# Shaping a nanobody against a bacterial GIY-YIG protein

The target is a bacterial GIY-YIG domain-containing protein, possibly just one domain of it. The site considered here spans a group of strands, parts of the helices and loops, and the C-terminal tail.

Target sequence: MFYTYVLRSRKNQKLYYGYTNNLEKRIVEHNSGKDDFTRHNGPWDLVYFEEFTLKTEALKQERFFKSGKGREYVRGKLNNFQIGE

Starting nanobody sequence: EVKLVESGGGLVQPGGSLRLSCAASGFTSSIYTIGWYRQTPGKQRDLVADIDSFDITNYGDSVKGRFTISRDNTKNTVYLQMNSLKPEDTAVYYCARLSLGPNYRRKYWGQGTQVTVSS

Numbering runs sequentially along each chain, without an antibody scheme. Every complex here is a computed model, and every outcome is a prediction rather than a measurement.

Each mutant is made from the running best and compared with it. At first that is the starting nanobody, which has no reliable placement on the target.

## 1. What does N103L/R106M do in CDR3?

The mutant ranks worse and is set aside. Two polar side chains, one of them charged, become hydrophobic. Neither design can be placed with confidence, so no contact explains the drop.

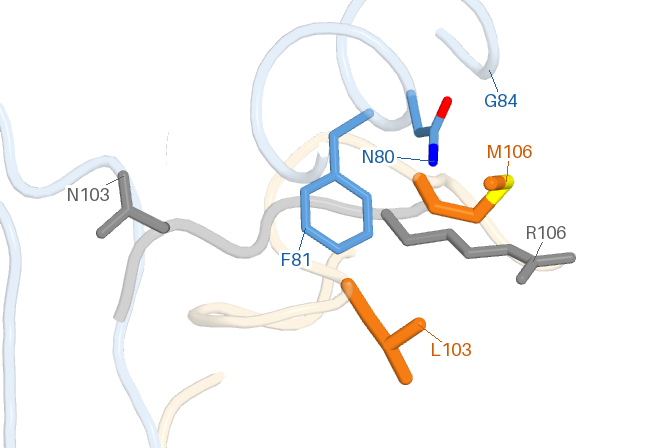
N103L/R106M near target N80, F81 and G84, with the old binder laid onto the new pose (old side chains gray, new ones orange, target residues blue). Dashes in these pictures mark polar contacts in a single prediction; the description keeps to bonds found in a majority of the models.

## 2. How does I31Q/G101M/Y108F fare?

It ranks lower, and the starting design stays. CDR1 gains an amide, while CDR3 loses a flexible glycine and a hydroxyl. The pose remains uncertain, and the three effects cannot be separated.

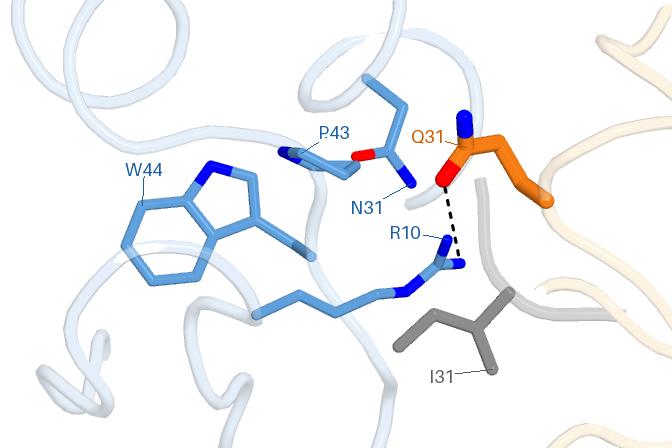
I31Q near target R10, N31, P43 and W44, with the old binder laid onto the new pose.

## 3. What comes of I31M alone?

The rank is about the same, and the replacement is not kept. The flexible, hydrophobic methionine in CDR1 is modeled against target F49, but this plausible contact brings no clear advantage.

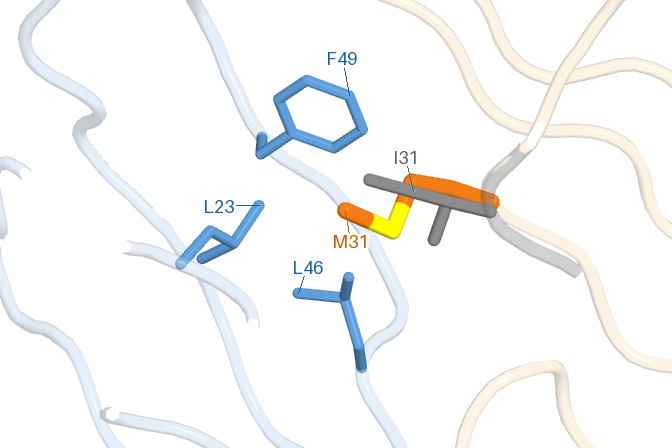
I31M with target L23, L46 and F49.

## 4. What happens when CDR1 takes I31W/T33Q?

The predicted effect is roughly neutral, so the starting design remains the running best. Both side chains grow, one into a large aromatic, yet the binder still finds no dependable pose.

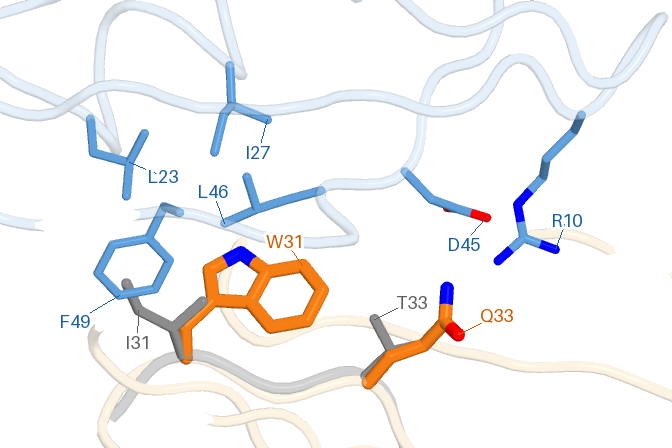
I31W/T33Q with target R10, L23, I27, D45, L46 and F49.

## 5. Where does F54L/K107T rank?

It ranks lower and is dropped. CDR2 gives up an aromatic ring and CDR3 a positive charge, but without a trustworthy pose for either design, the cause stays open.

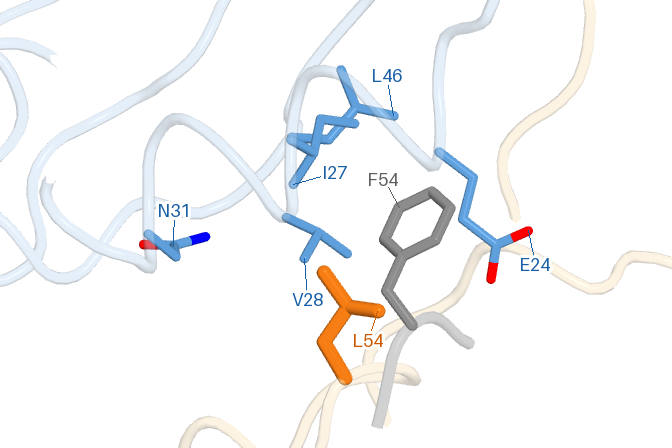
F54L with target E24, I27, V28, N31 and L46.

## 6. What is the effect of N58H in CDR2?

The predicted effect is positive, and N58H is carried forward. The binder now has a credible pose, in which H58 hydrogen-bonds to target R10 and rests against both R10 and P43. Histidine can hydrogen-bond like asparagine but adds a flat ring, which probably suits the arginine and proline surfaces.

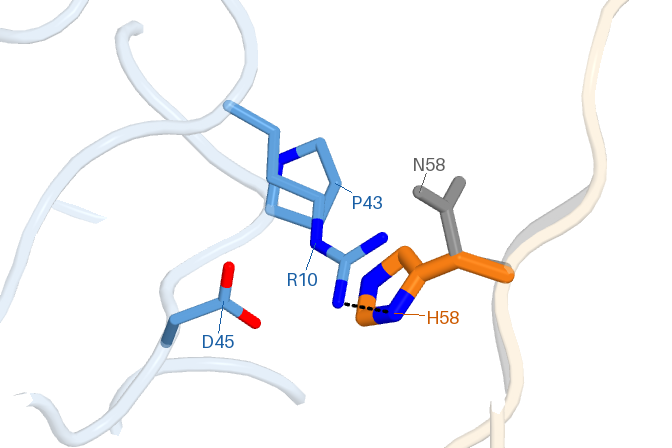
N58H with target R10, P43 and D45.

## 7. How does CDR3 respond to R105W?

The mutant ranks far worse, so the arginine stays. Binder R105 hydrogen-bonds to the target backbone at V47 and L78 and lies against V47, L78 and F81, despite the nearby positive charge of target R8. With tryptophan, the pose becomes unreliable. A rigid ring system probably cannot reproduce arginine's reach and multiple hydrogen-bond donors.

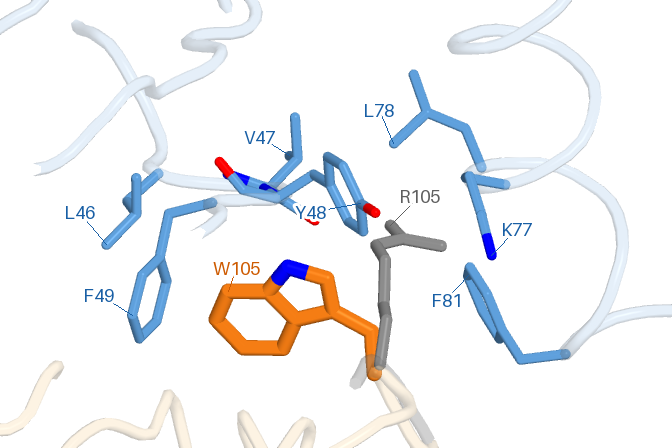
R105W laid onto the earlier pose, with target residues including V47, L78 and F81.

## 8. What follows from G101E/N103G in CDR3?

This pair ranks better and joins the running best. Binder E101 only grazes target F49, as the glycine did. G103 keeps the backbone-to-backbone hydrogen bond with target F49, and its backbone now bonds to target Y48 and K77, the asparagine's former partners. Binder R106 also gains contact with target Q82. Glycine may let the loop settle more comfortably, though neither replacement is tested alone.

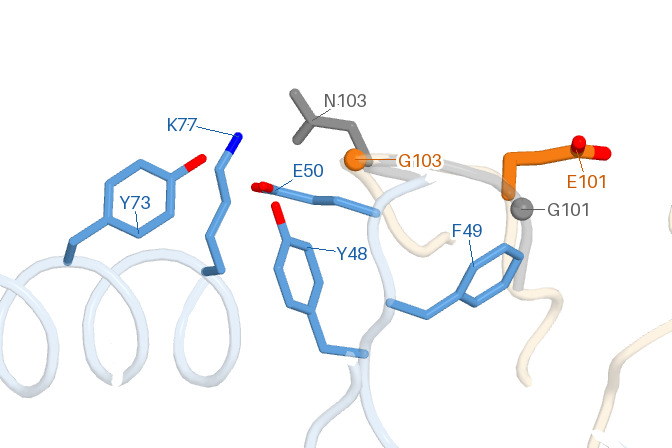
G101E/N103G with target Y48, F49, E50, Y73 and K77.

## 9. What does G103A/Y108L do to the same loop?

The predicted effect is strongly negative, and both are discarded. Before the change, binder G103 bonds through its backbone to target Y48, F49 and K77, and Y108 lies on target G84. Afterward, no pose is dependable. The added methyl may strain the loop, the lost ring may matter, or both.

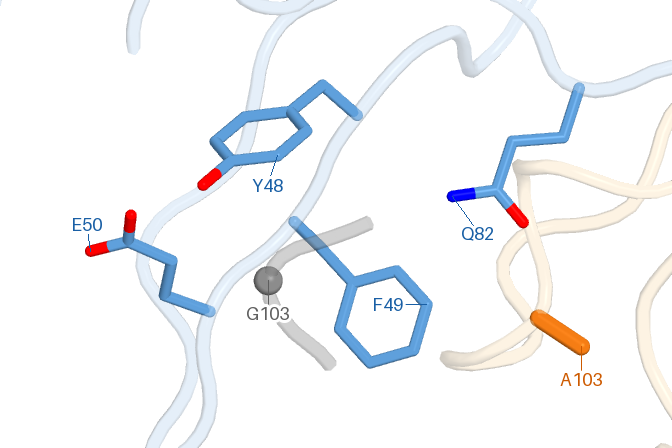
G103A laid onto the earlier pose, with target Y48, F49, E50 and Q82.

## 10. How does R106F compare?

It ranks higher and is kept. In this CDR3 position arginine touches only target Q82, whereas phenylalanine lies along Q82, I83 and G84. Binder L98, Y104 and R105 gain contacts with target F81, Q82 and Y48 respectively, though G103 loses its bond to target Y48. The broad ring seems to give the target's tail a surface to settle against.

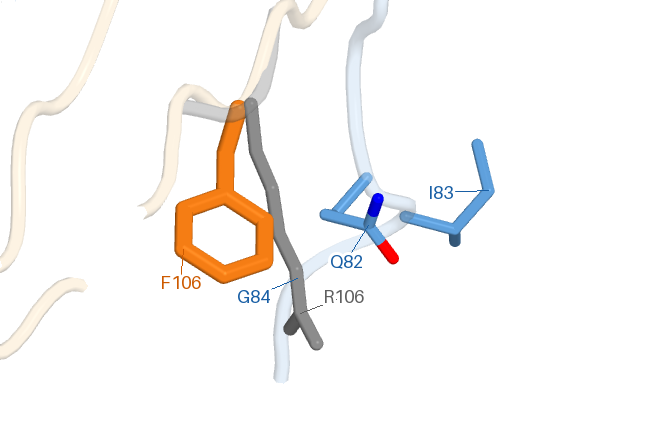
R106F with target Q82, I83 and G84.

## 11. What results from H58W/L100W/R105Q?

The mutant ranks far lower and is dropped. In the running best, H58 touches target R10, while L100 in CDR3 nestles against target L46, V47 and F49. Binder R105 bonds to the target backbone at V47, L78 and Q82. The mutant cannot be placed reliably. Losing the arginine is a likely cause, given R105W, but either tryptophan could also crowd the interface.

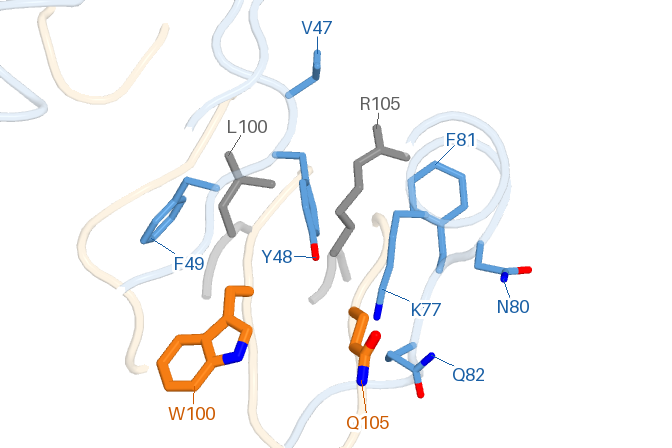
L100W/R105Q laid onto the earlier pose, with target residues including V47, F49, F81 and Q82.

## 12. What about E101Y in CDR3?

It ranks far worse, and E101 stays. Tyrosine skims target F49 just as glutamate does, so the local contact explains little. Elsewhere, binder L98 parts from target F81, G103 loses its bond to target K77, and R105 leaves target Y48. The bulky ring may disturb how the rest of the loop sits.

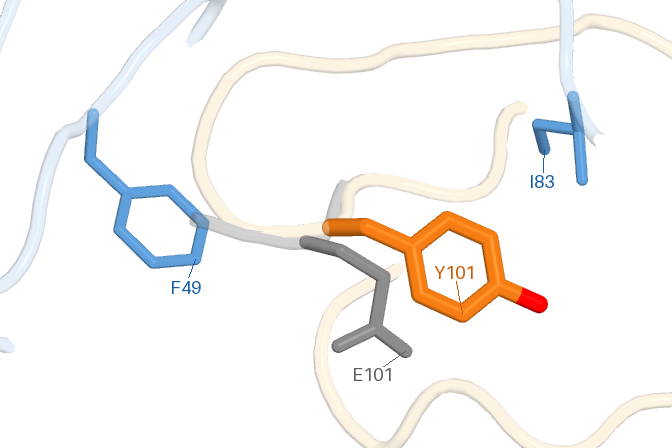
E101Y with target F49 and I83.

## 13. How does D50L in CDR2 turn out?

The predicted effect is strongly negative, so the aspartate is retained. Binder D50 forms a salt bridge with target R10, and with leucine the pose becomes uncertain. Leucine is similar in shape but uncharged, which suggests that the charge pairing is what matters.

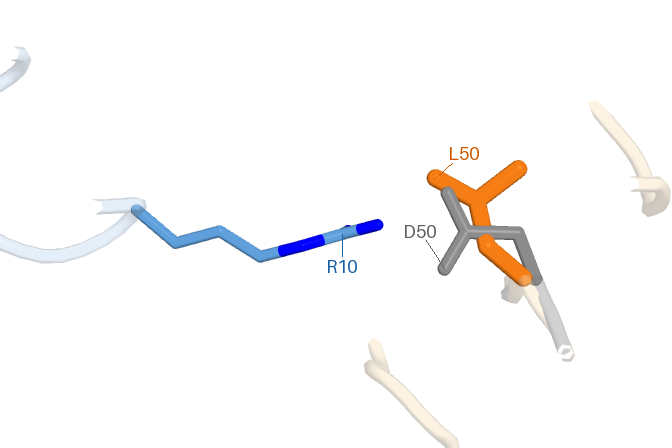
D50L laid onto the earlier pose, with target R10.

## 14. What does R105S change?

The design ranks lower and is not kept. Serine still hydrogen-bonds to the backbone of target V47, but lacks arginine's bonds to L78 and Q82 and its contact with Y48, L78 and F81. Binder F54, G103 and Y104 also lose their links to target L46, K77 and Q82 respectively. A short polar side chain apparently does only part of arginine's job.

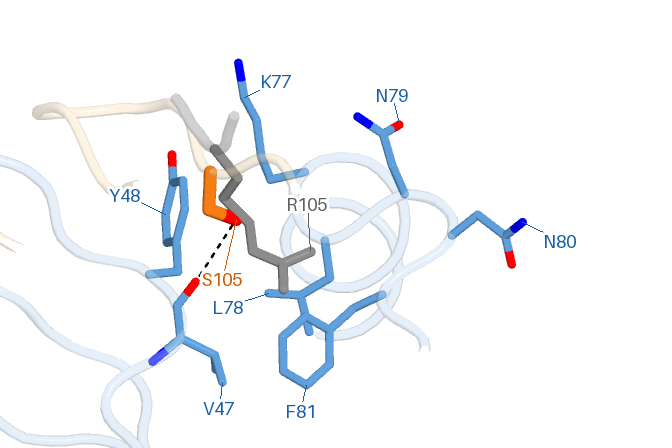
R105S with target residues including V47, Y48, L78 and F81.

## 15. Where does Y108N leave the design?

It ranks much lower, so Y108 stays. The tyrosine at this end of CDR3 rests on target G84, and the asparagine mutant has no convincing placement. Glycine leaves its backbone exposed, and a flat ring probably covers that better than a small amide can.

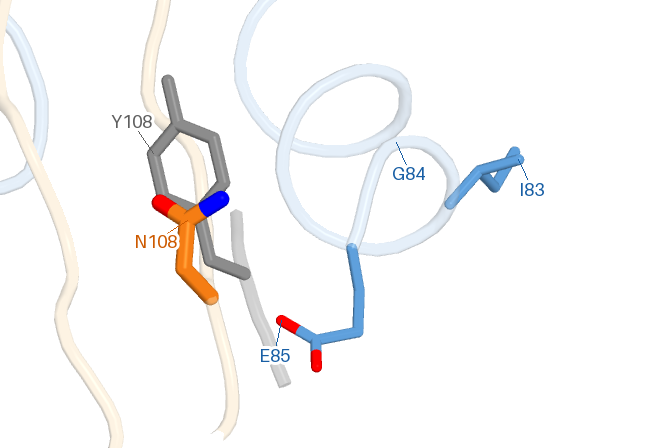
Y108N with target I83, G84 and E85.

## 16. What happens with P102W in CDR3?

The mutant ranks far worse and is discarded. Proline sits against target F49 and E51. Tryptophan touches E50 and E51 instead, and hydrogen-bonds to the E51 backbone. The new bond apparently cannot make up for losing the hydrophobic F49 contact, proline's restraint on the loop, or both.

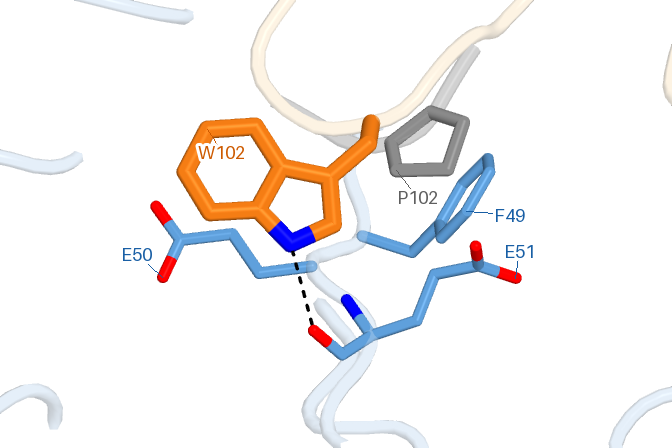
P102W with target F49, E50 and E51.

## 17. How does I31M/P102N/Y104Q rank?

It ranks worse, leaving the running best unchanged. Binder M31 keeps isoleucine's contact with target F49 and adds L23. N102, like the tryptophan before it, trades target F49 for E50 and a bond to the E51 backbone. Q104 gives up tyrosine's contact with target Q82 and only brushes Y48.

Binder R105 gains a bond to the backbone of target K77, while L98 loses target F81. Since I31M was neutral in the starting design, the CDR3 replacements are the likelier cause, though this mutant cannot prove it.

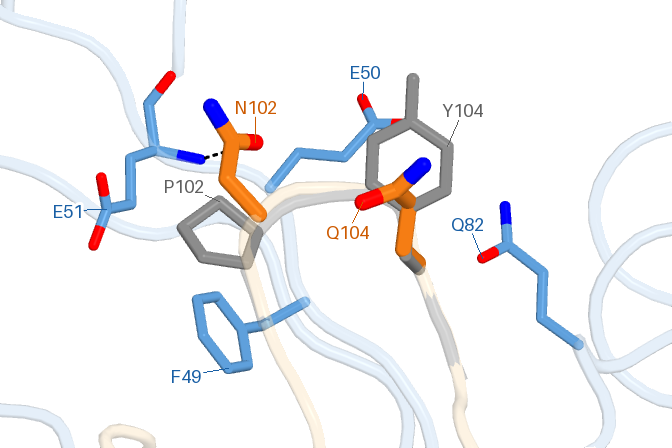
P102N/Y104Q with target F49, E50, E51 and Q82.

## 18. What does H58D do beside target R10?

Its predicted effect is strongly negative, and H58 is kept. Aspartate touches target R10, as histidine does, but forms no salt bridge. The pose shifts: the backbone of binder T57 bonds to R10, and binder D52 comes close to target D45. Repulsion between those acids may contribute, so a charge is best judged against its whole neighborhood.

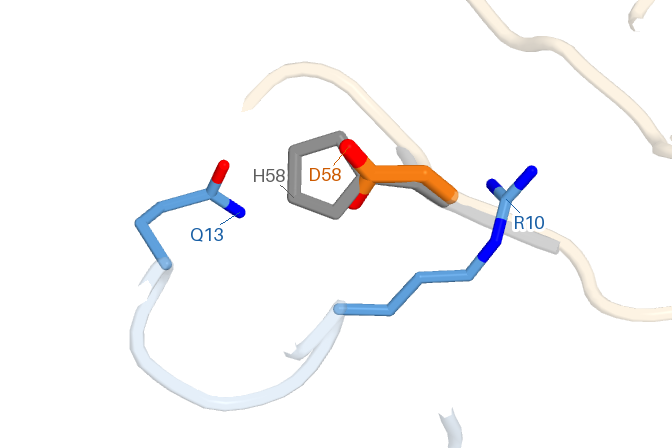
H58D near target R10 and Q13, with the old binder laid onto the new pose.

## 19. What comes of L98F/E101K/K107L in CDR3?

The mutant ranks better and becomes the running best. Binder positions 98 and 107 still touch target F81, now with an aromatic ring and an uncharged, hydrophobic side chain. Where E101 skimmed target F49, K101 lies against target E85, plausibly helped by opposite charges, although no salt bridge appears.

In CDR1, F27 gains contact with target E85 and T28 hydrogen-bonds to it, while binder F54 loses target L46. No single replacement can take the credit.

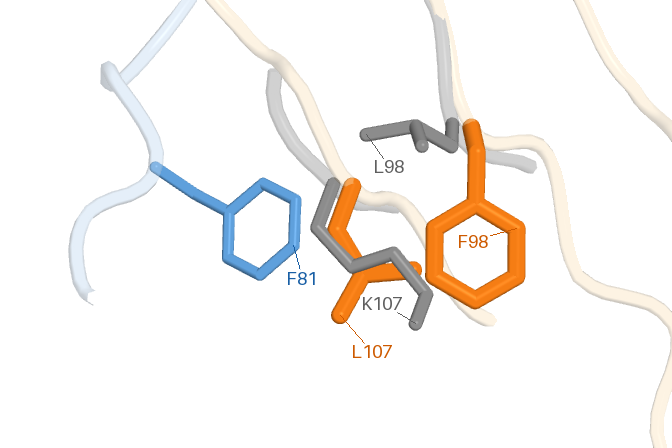
L98F/K107L with target F81.

## What this target wants

The overall best is mutant 19, which carries N58H/L98F/E101K/N103G/R106F/K107L. It ranks far better than the start, and its interface is predicted with confidence.

Final sequence: EVKLVESGGGLVQPGGSLRLSCAASGFTSSIYTIGWYRQTPGKQRDLVADIDSFDITHYGDSVKGRFTISRDNTKNTVYLQMNSLKPEDTAVYYCARFSLKPGYRFLYWGQGTQVTVSS

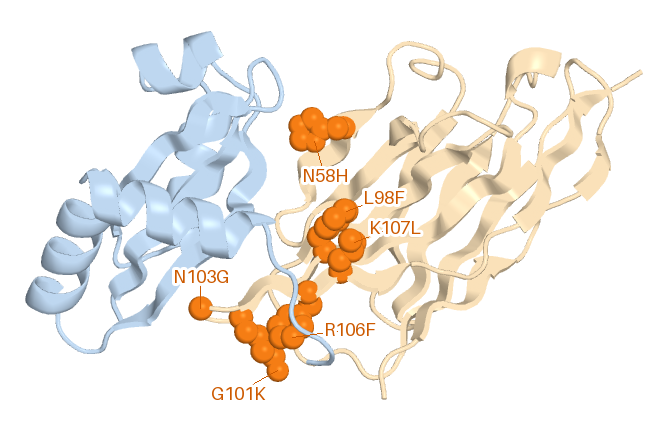
The final complex, with the target pale blue, the binder pale orange and side chains that differ from the start as orange spheres.

The predictions favor a CDR3 that engages both the target's strand around F49 and its tail. At the strand, binder L100 and P102 supply hydrophobic contact, while G103 pairs backbone to backbone. Arginine at 105 outranks both tryptophan and serine, probably because it reaches the target backbone at both V47 and L78.

Along the tail, the models favor aromatic rings at binder 106 and 108, covering target Q82 through E85. Hydrophobic residues at binder 98 and 107 beside target F81, and lysine at 101 beside target E85, are supported only as a group. Binder T28, S29 and S99 also hydrogen-bond to E85, though none is tested by replacement.

In CDR2, the predictions favor aspartate at 50 and histidine at 58, which together hold target R10. Binder F54 and I56 add hydrophobic contact with the target helix bearing E24, I27 and N31.

The predictions argue against losing D50, R105 or the ring of Y108, against large aromatics at binder 101 or 102, and against aspartate at 58.